Changing a nanobody against an Epilithonimonas sorting domain

A leucine flanked by two serines sat in a loop at the edge of the site, beside strands mixing hydrophobic and charged side chains. The target was a secretion system C-terminal sorting domain-containing protein from Epilithonimonas, possibly just one domain of it, and the binder was a 118-residue nanobody. All structures and outcomes here were computed from models of the interface, not measured.

Target sequence: MAIVKIFPNPVQDYVNIESEKNFIAYEIIDGSGKSILNKDFKSPKIDISNLKTGVYFIKLKSLSNETNVVKFIKK

Starting nanobody: QVQLVESGGGLVQAGGSLRLSCVVSGSISSIYVLGWYRQAPGKQRELVAAISNSGKIHYVDSVKGRFTISKDNAKKTVYLQMNSLKPEDTADYFCNLADLERGFREVWGQGTQVTVSS

A model of the two together, with the target as the first chain:
Amino acid sequence: MAIVKIFPNPVQDYVNIESEKNFIAYEIIDGSGKSILNKDFKSPKIDISNLKTGVYFIKLKSLSNETNVVKFIKK
Amino acid sequence: QVQLVESGGGLVQAGGSLRLSCVVSGSISSIYVLGWYRQAPGKQRELVAAISNSGKIHYVDSVKGRFTISKDNAKKTVYLQMNSLKPEDTADYFCNLADLERGFREVWGQGTQVTVSS
């Protein structure tokens, strides 16, 4: 079982992802279940400065065929 | 609408080599993973190797140094070069496409059998 930590939470501009896994893509989903964006995972520091305040989920996909979902709060 | 067709399986003696091919037809998103999985009789399907749209590669430990995954973007084809084959590699081999722009949806091929005799 791999642990994925995100910080800060709540977050203003940048979400940092900490994990042993090699992620290749992420998807951000808003509180209503709407997909907001999908991008290559090129950096563990993700710019969310353009999101509205609210609750979000980030789905992270690894090359080892694992998917992790983590909740964050945009302030 | 996306289809995957595997080929290149067969019977081979231990220590031998085979090259599997998987041809992708239809439209593929710009962010994806192509992979090879295998399933031996009575066992669960397991990942063997994967390659991303950007060329990042992952192998499971049991095949590292023996198997090589590669892709040809112009031919929309992913390959698995299998060297130093062992009887334990006997399985049905499946190509998989994970579309990372469409909810991480997966598409599977129908498989190609690899049998390694001792």

Residues were numbered sequentially along each chain, not by an antibody scheme. Every change was made in the nanobody, and each mutant was compared with the baseline, the best design up to that point.

1. I31Y put an aromatic ring in CDR1. The starting design had no reliable placement on the target, so I31 had no contacts to assign. The mutant ranked lower. Its placement was also uncertain, leaving no structural explanation.

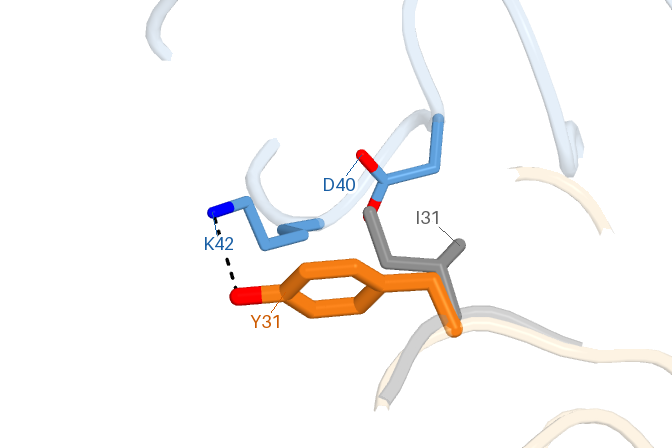
I31Y near target D40 and K42, with the old binder laid onto the new pose; close-ups show the old side chain in gray, the new one in orange and target residues in blue. Only one of the repeated predictions is pictured each time, with dashes for its possible hydrogen bonds; the text counts only contacts that most of the models share.

2. A50L enlarged a CDR2 alanine whose contacts were likewise unknown. This mutant was a poorer predicted binder. The model still could not settle on a complex, and the starting design remained the baseline.

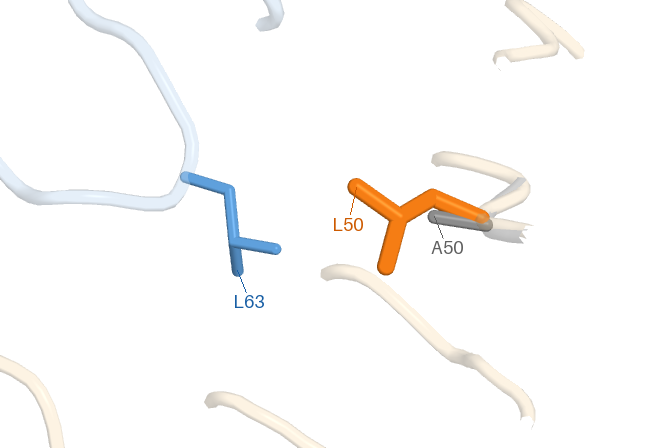
A50L near target L63, with the old binder laid onto the new pose.

3. V33L lengthened a CDR1 valine, again with no known partners, by one carbon. The mutant ranked far higher and became the baseline. A defined complex emerged, with L33 packed against target I24, L63 and N65. Leucine probably reached a hydrophobic patch that the shorter, beta-branched valine could not cover well.

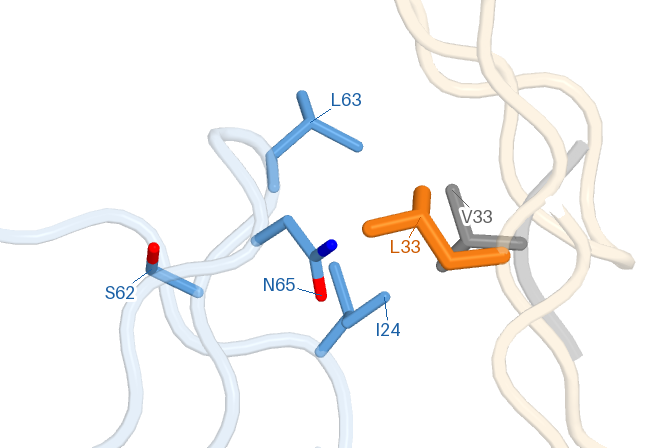
V33L with target I24, S62, L63 and N65.

4. I31F and G103A came together. I31 had rested against target K39 and D40, while G103 in CDR3 had made a backbone hydrogen bond to target K59. The pair was predicted to diminish binding sharply. F31 lay against target A25 and D40, and A103 only grazed E27, N38 and K59. Nanobody F104 also gained target A25 but lost E27 and L60. Added bulk may have displaced CDR3, though neither change could be blamed alone.

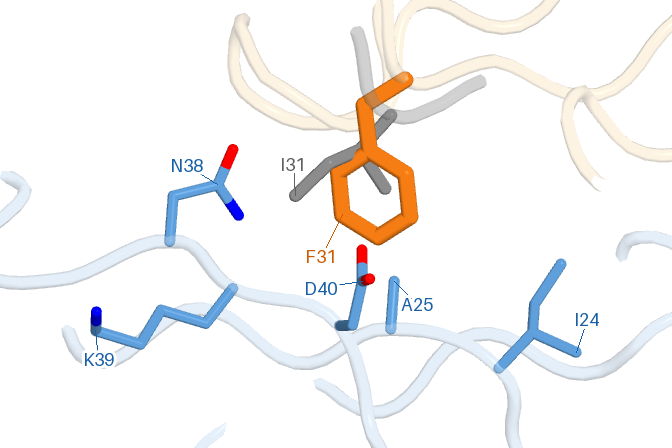
I31F with target I24, A25, N38, K39 and D40.

5. K56S shortened a CDR2 lysine that had packed against target L63. The result was a much poorer predicted binder, with no dependable pose. Lysine carries a long hydrocarbon stem beneath its charge, and that stem probably covered the leucine in a way serine could not.

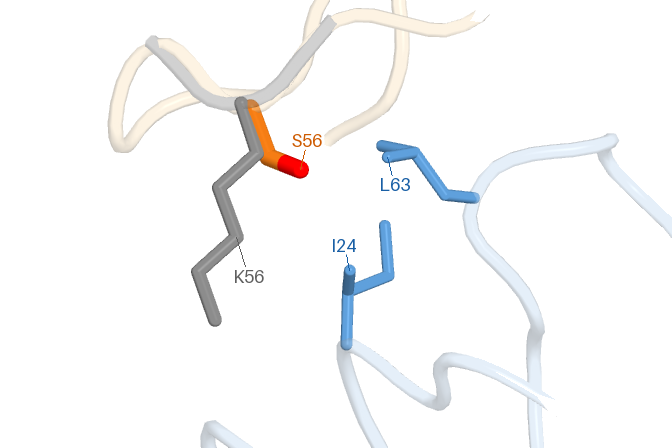
K56S near target I24 and L63, with the mutant laid onto the earlier design's pose.

6. E106T replaced a CDR3 glutamate that had only brushed target K61 and N65. The mutant ranked far lower, and its placement became uncertain. Such light contact did not explain the drop, although losing a negative charge near target K61 may have contributed.

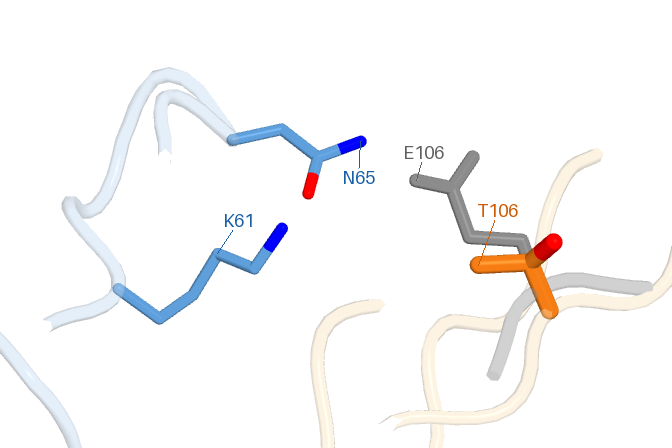
E106T near target K61 and N65, with the mutant laid onto the earlier design's pose.

7. K56I was combined with G103S, altering the lysine against target L63 and the glycine bonded to target K59. Together they were predicted to diminish binding greatly. No trustworthy complex remained. Isoleucine lacks lysine's reach and charge, and serine restricts a backbone more than glycine does, so either could have been responsible.

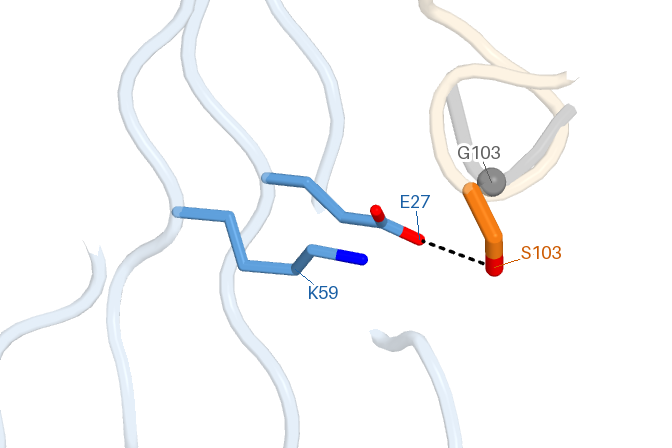
G103S with target E27 and K59.

8. I57L and F104Y changed CDR2 and CDR3 at once. I57 had scarcely met target L63, whereas F104 had packed across target Y26, E27, K59, L60, K61 and T67. This mutant ranked much lower and had no reliable pose. Burying tyrosine's hydroxyl without a partner could have been costly, but the effect of I57L was not separated out.

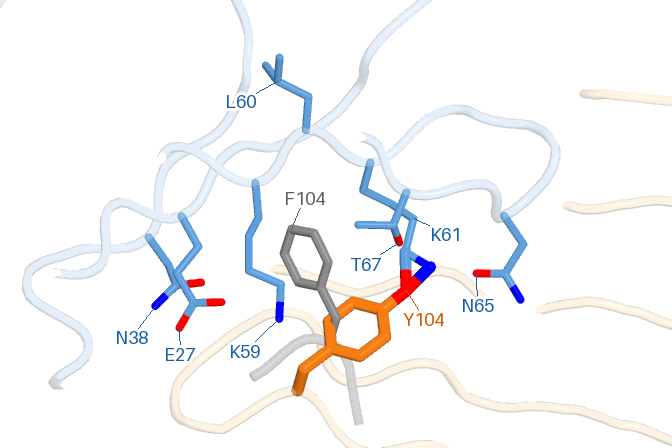
F104Y with target E27, N38, K59, L60, K61, N65 and T67.

9. F104W put a larger ring system on that same stretch of target strands, from Y26 and E27 across to K59, L60, K61 and T67. The mutant was a better predicted binder and became the baseline. W104 kept those partners and added A25. Nanobody S52 now packed against target I24, while G103 lost its bond to target K59. The broad indole probably covered more of the strands, including the hydrocarbon stems of their charged residues, outweighing the lost bond.

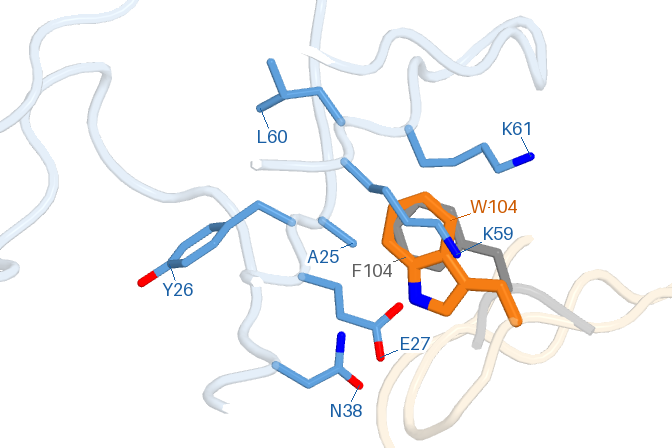
F104W with target A25, Y26, E27, N38, K59, L60 and K61.

10. W104S removed the ring that had spanned target A25 to E27, K59 to K61, and T67. The mutant ranked far lower. The model could no longer place the nanobody with confidence, which suggested that the aromatic group had anchored CDR3.

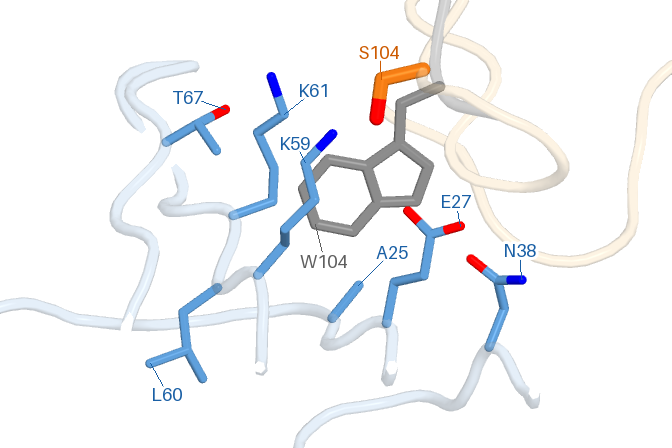
W104S with target A25, E27, N38, K59, L60, K61 and T67.

11. L33N put a polar side chain of similar size where leucine had met target I24, L63 and N65. It was predicted to diminish binding greatly. N33 still packed against I24 and formed a hydrogen bond to the L63 backbone. That bond apparently could not repay the cost of putting an amide on a hydrophobic patch.

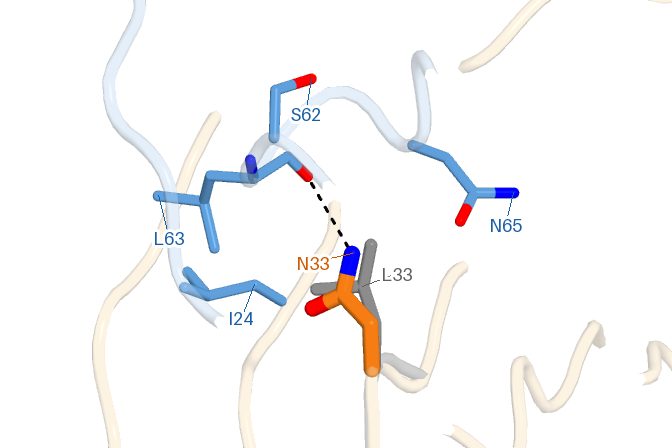
L33N with target I24, S62, L63 and N65.

12. A98G removed a CDR3 methyl group that had lightly touched target N65. The mutant was a far poorer predicted binder. G98 made no lasting contact, and nanobody L100 lost its packing on target I24 and A25 and its backbone hydrogen bond to N38. L100 packed against N38 instead, and nanobody I31 gained packing on target D40. The alanine had probably helped hold the loop in shape, a role that flexible glycine fills poorly.

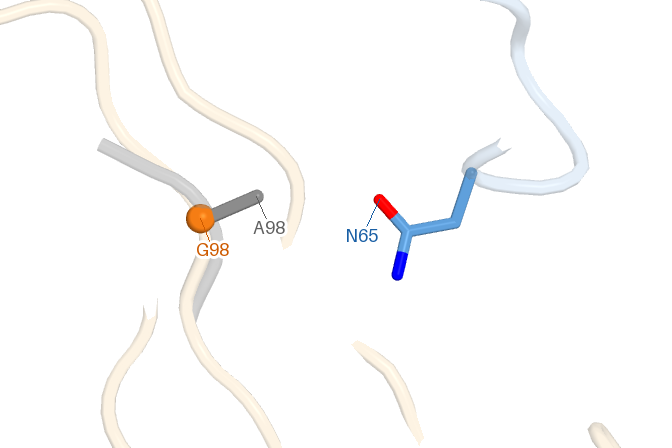
A98G with target N65.

13. G103S was now tried alone, in a baseline where the glycine only grazed target E27. It ranked lower. S103 had no consistent target contact, and nanobody L100 lost its backbone bond to target N38. Glycine may have permitted a loop shape that a side chain disturbed, consistent with the earlier paired changes here.

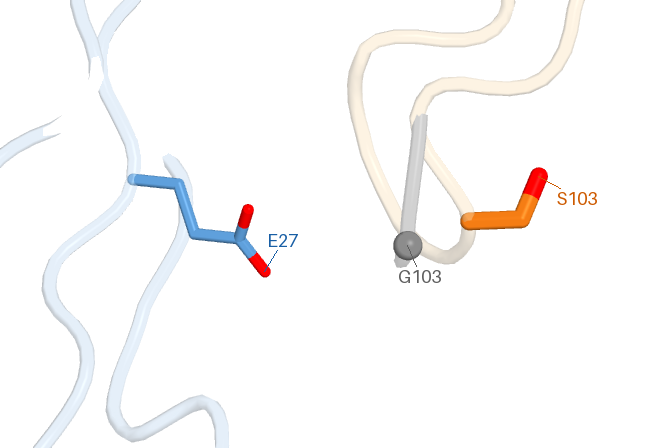
G103S with target E27.

14. L33S placed a small polar residue at the position facing target I24, L63 and N65. The outcome was a much poorer predicted binder. S33 hardly reached I24 and L63. Nanobody A50 gained packing on target L63 and K56 bonded to the target F23 backbone, but K56 left L63, N53 lost its bond to target D40, and W104 lost target T67. The interface seemed to shift around the gap left by leucine.

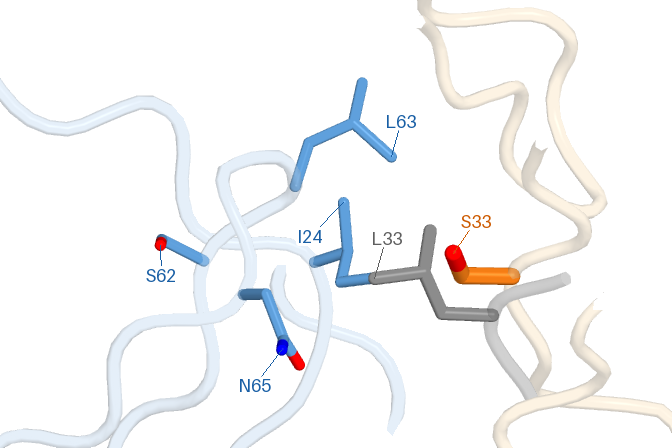
L33S with target I24, S62, L63 and N65.

15. K56R and A98N changed the lysine lying against target L63 and the alanine just touching target N65. The mutant ranked about level with the baseline and was not carried forward. R56 kept the L63 packing and hydrogen-bonded to the target F23 backbone, while N98 bonded to target K61 and N65. The new bonds brought no net gain, perhaps because polar groups must shed water to form them, or because the changes offset each other.

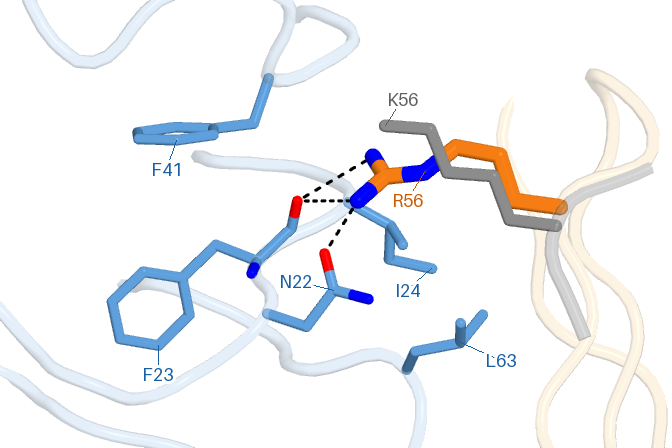
K56R with target N22, F23, I24, F41 and L63.

16. Y32V replaced a CDR1 tyrosine that had made only glancing contact with target I24. The change was predicted to diminish binding. V32 had no steady partner on the target. The contacts explained little, though the ring may have supported the loop next to nanobody L33.

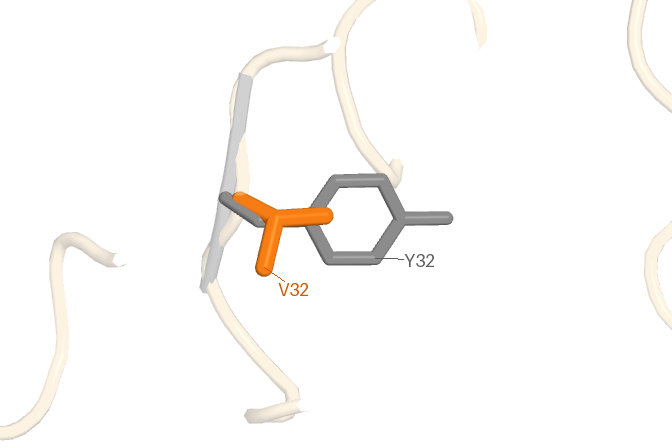
Y32V, with no target residue close enough to be drawn.

17. K56R returned, this time with E101G. K56 had packed against target L63, and E101 in CDR3 had skimmed target N38. The pair was predicted to boost binding, and the mutant became the baseline. R56 again combined L63 packing with a bond to the target F23 backbone, G101 stayed in faint contact with N38, and nanobody W104 lost target T67. Arginine's extra bond or a more adaptable CDR3 could have helped, but neither change was tested alone.

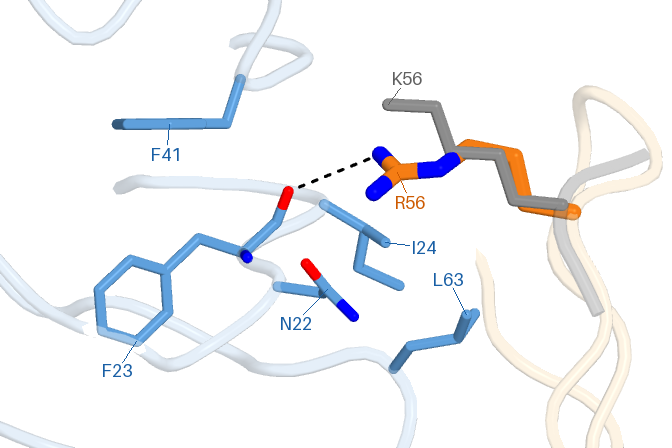
K56R with target N22, F23, I24, F41 and L63.

18. R56Y and E106Y introduced two tyrosines. R56 had engaged target L63 and the F23 backbone, and E106 by now hydrogen-bonded to target N65. The mutant ranked far lower, with no credible pose. Rigid rings probably could not reproduce the contacts of these flexible, charged side chains, though their separate effects were unknown.

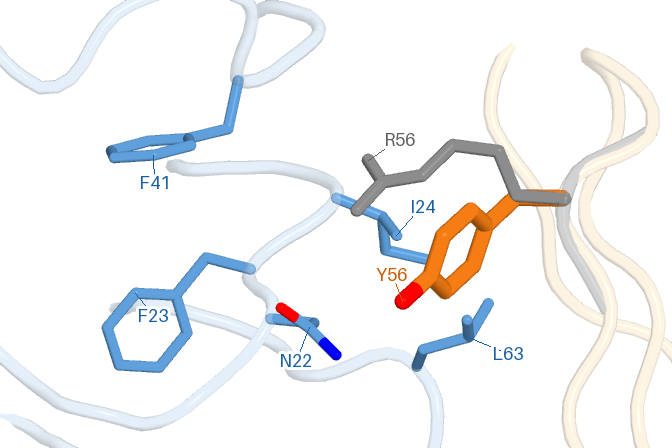
R56Y near target N22, F23, I24, F41 and L63, with the mutant laid onto the earlier design's pose.

The best design overall was mutant 17, carrying V33L, K56R, E101G and F104W. It ranked far higher than the start and had a confidently predicted interface.

Final nanobody: QVQLVESGGGLVQAGGSLRLSCVVSGSISSIYLLGWYRQAPGKQRELVAAISNSGRIHYVDSVKGRFTISKDNAKKTVYLQMNSLKPEDTADYFCNLADLGRGWREVWGQGTQVTVSS

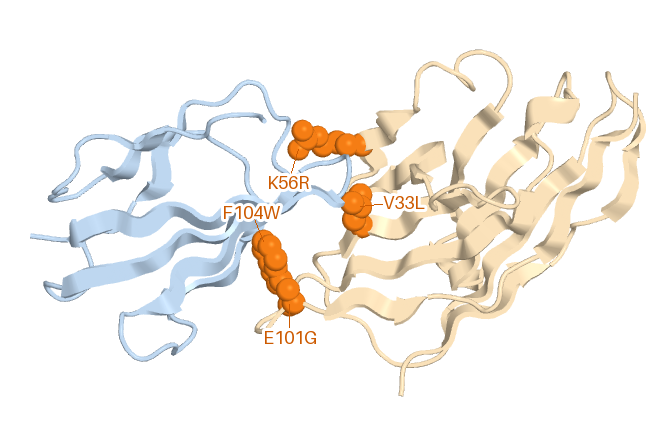
The whole final complex, with the target in pale blue, the binder in pale orange and side chains that differ from the start as orange spheres.

The predictions favored two hydrophobic anchors on the nanobody. Leucine at 33 suited the target patch around I24 and L63, and a broad aromatic at 104, best as tryptophan, covered the target strands at A25 to E27 and K59 to K61. Position 56 favored a long, positively charged side chain lying against target L63, with arginine also reaching the F23 backbone.

In CDR3, the predictions favored keeping alanine at 98, glycine at 103 and glutamate at 106. In the final model, G103 bonded through its backbone to target E27, and E106 bonded to target N65. Nanobody L100 packed on target I24, A25 and K61 and made a backbone bond to N38. Around this core, nanobody I31 met target K39 and D40, while L47 and H58 lay against the target loop at S64. Nanobody Y37, N53 and R102 hydrogen-bonded to target N65, D40 and the I36 backbone, respectively.

The predictions disfavored polar residues at 33, serine at 56 or 104, glycine at 98, and trimming Y32 or E106. Extra hydrogen bonds were no guarantee of a higher rank, and the models favored designs that kept the hydrophobic surfaces covered and CDR3 in shape.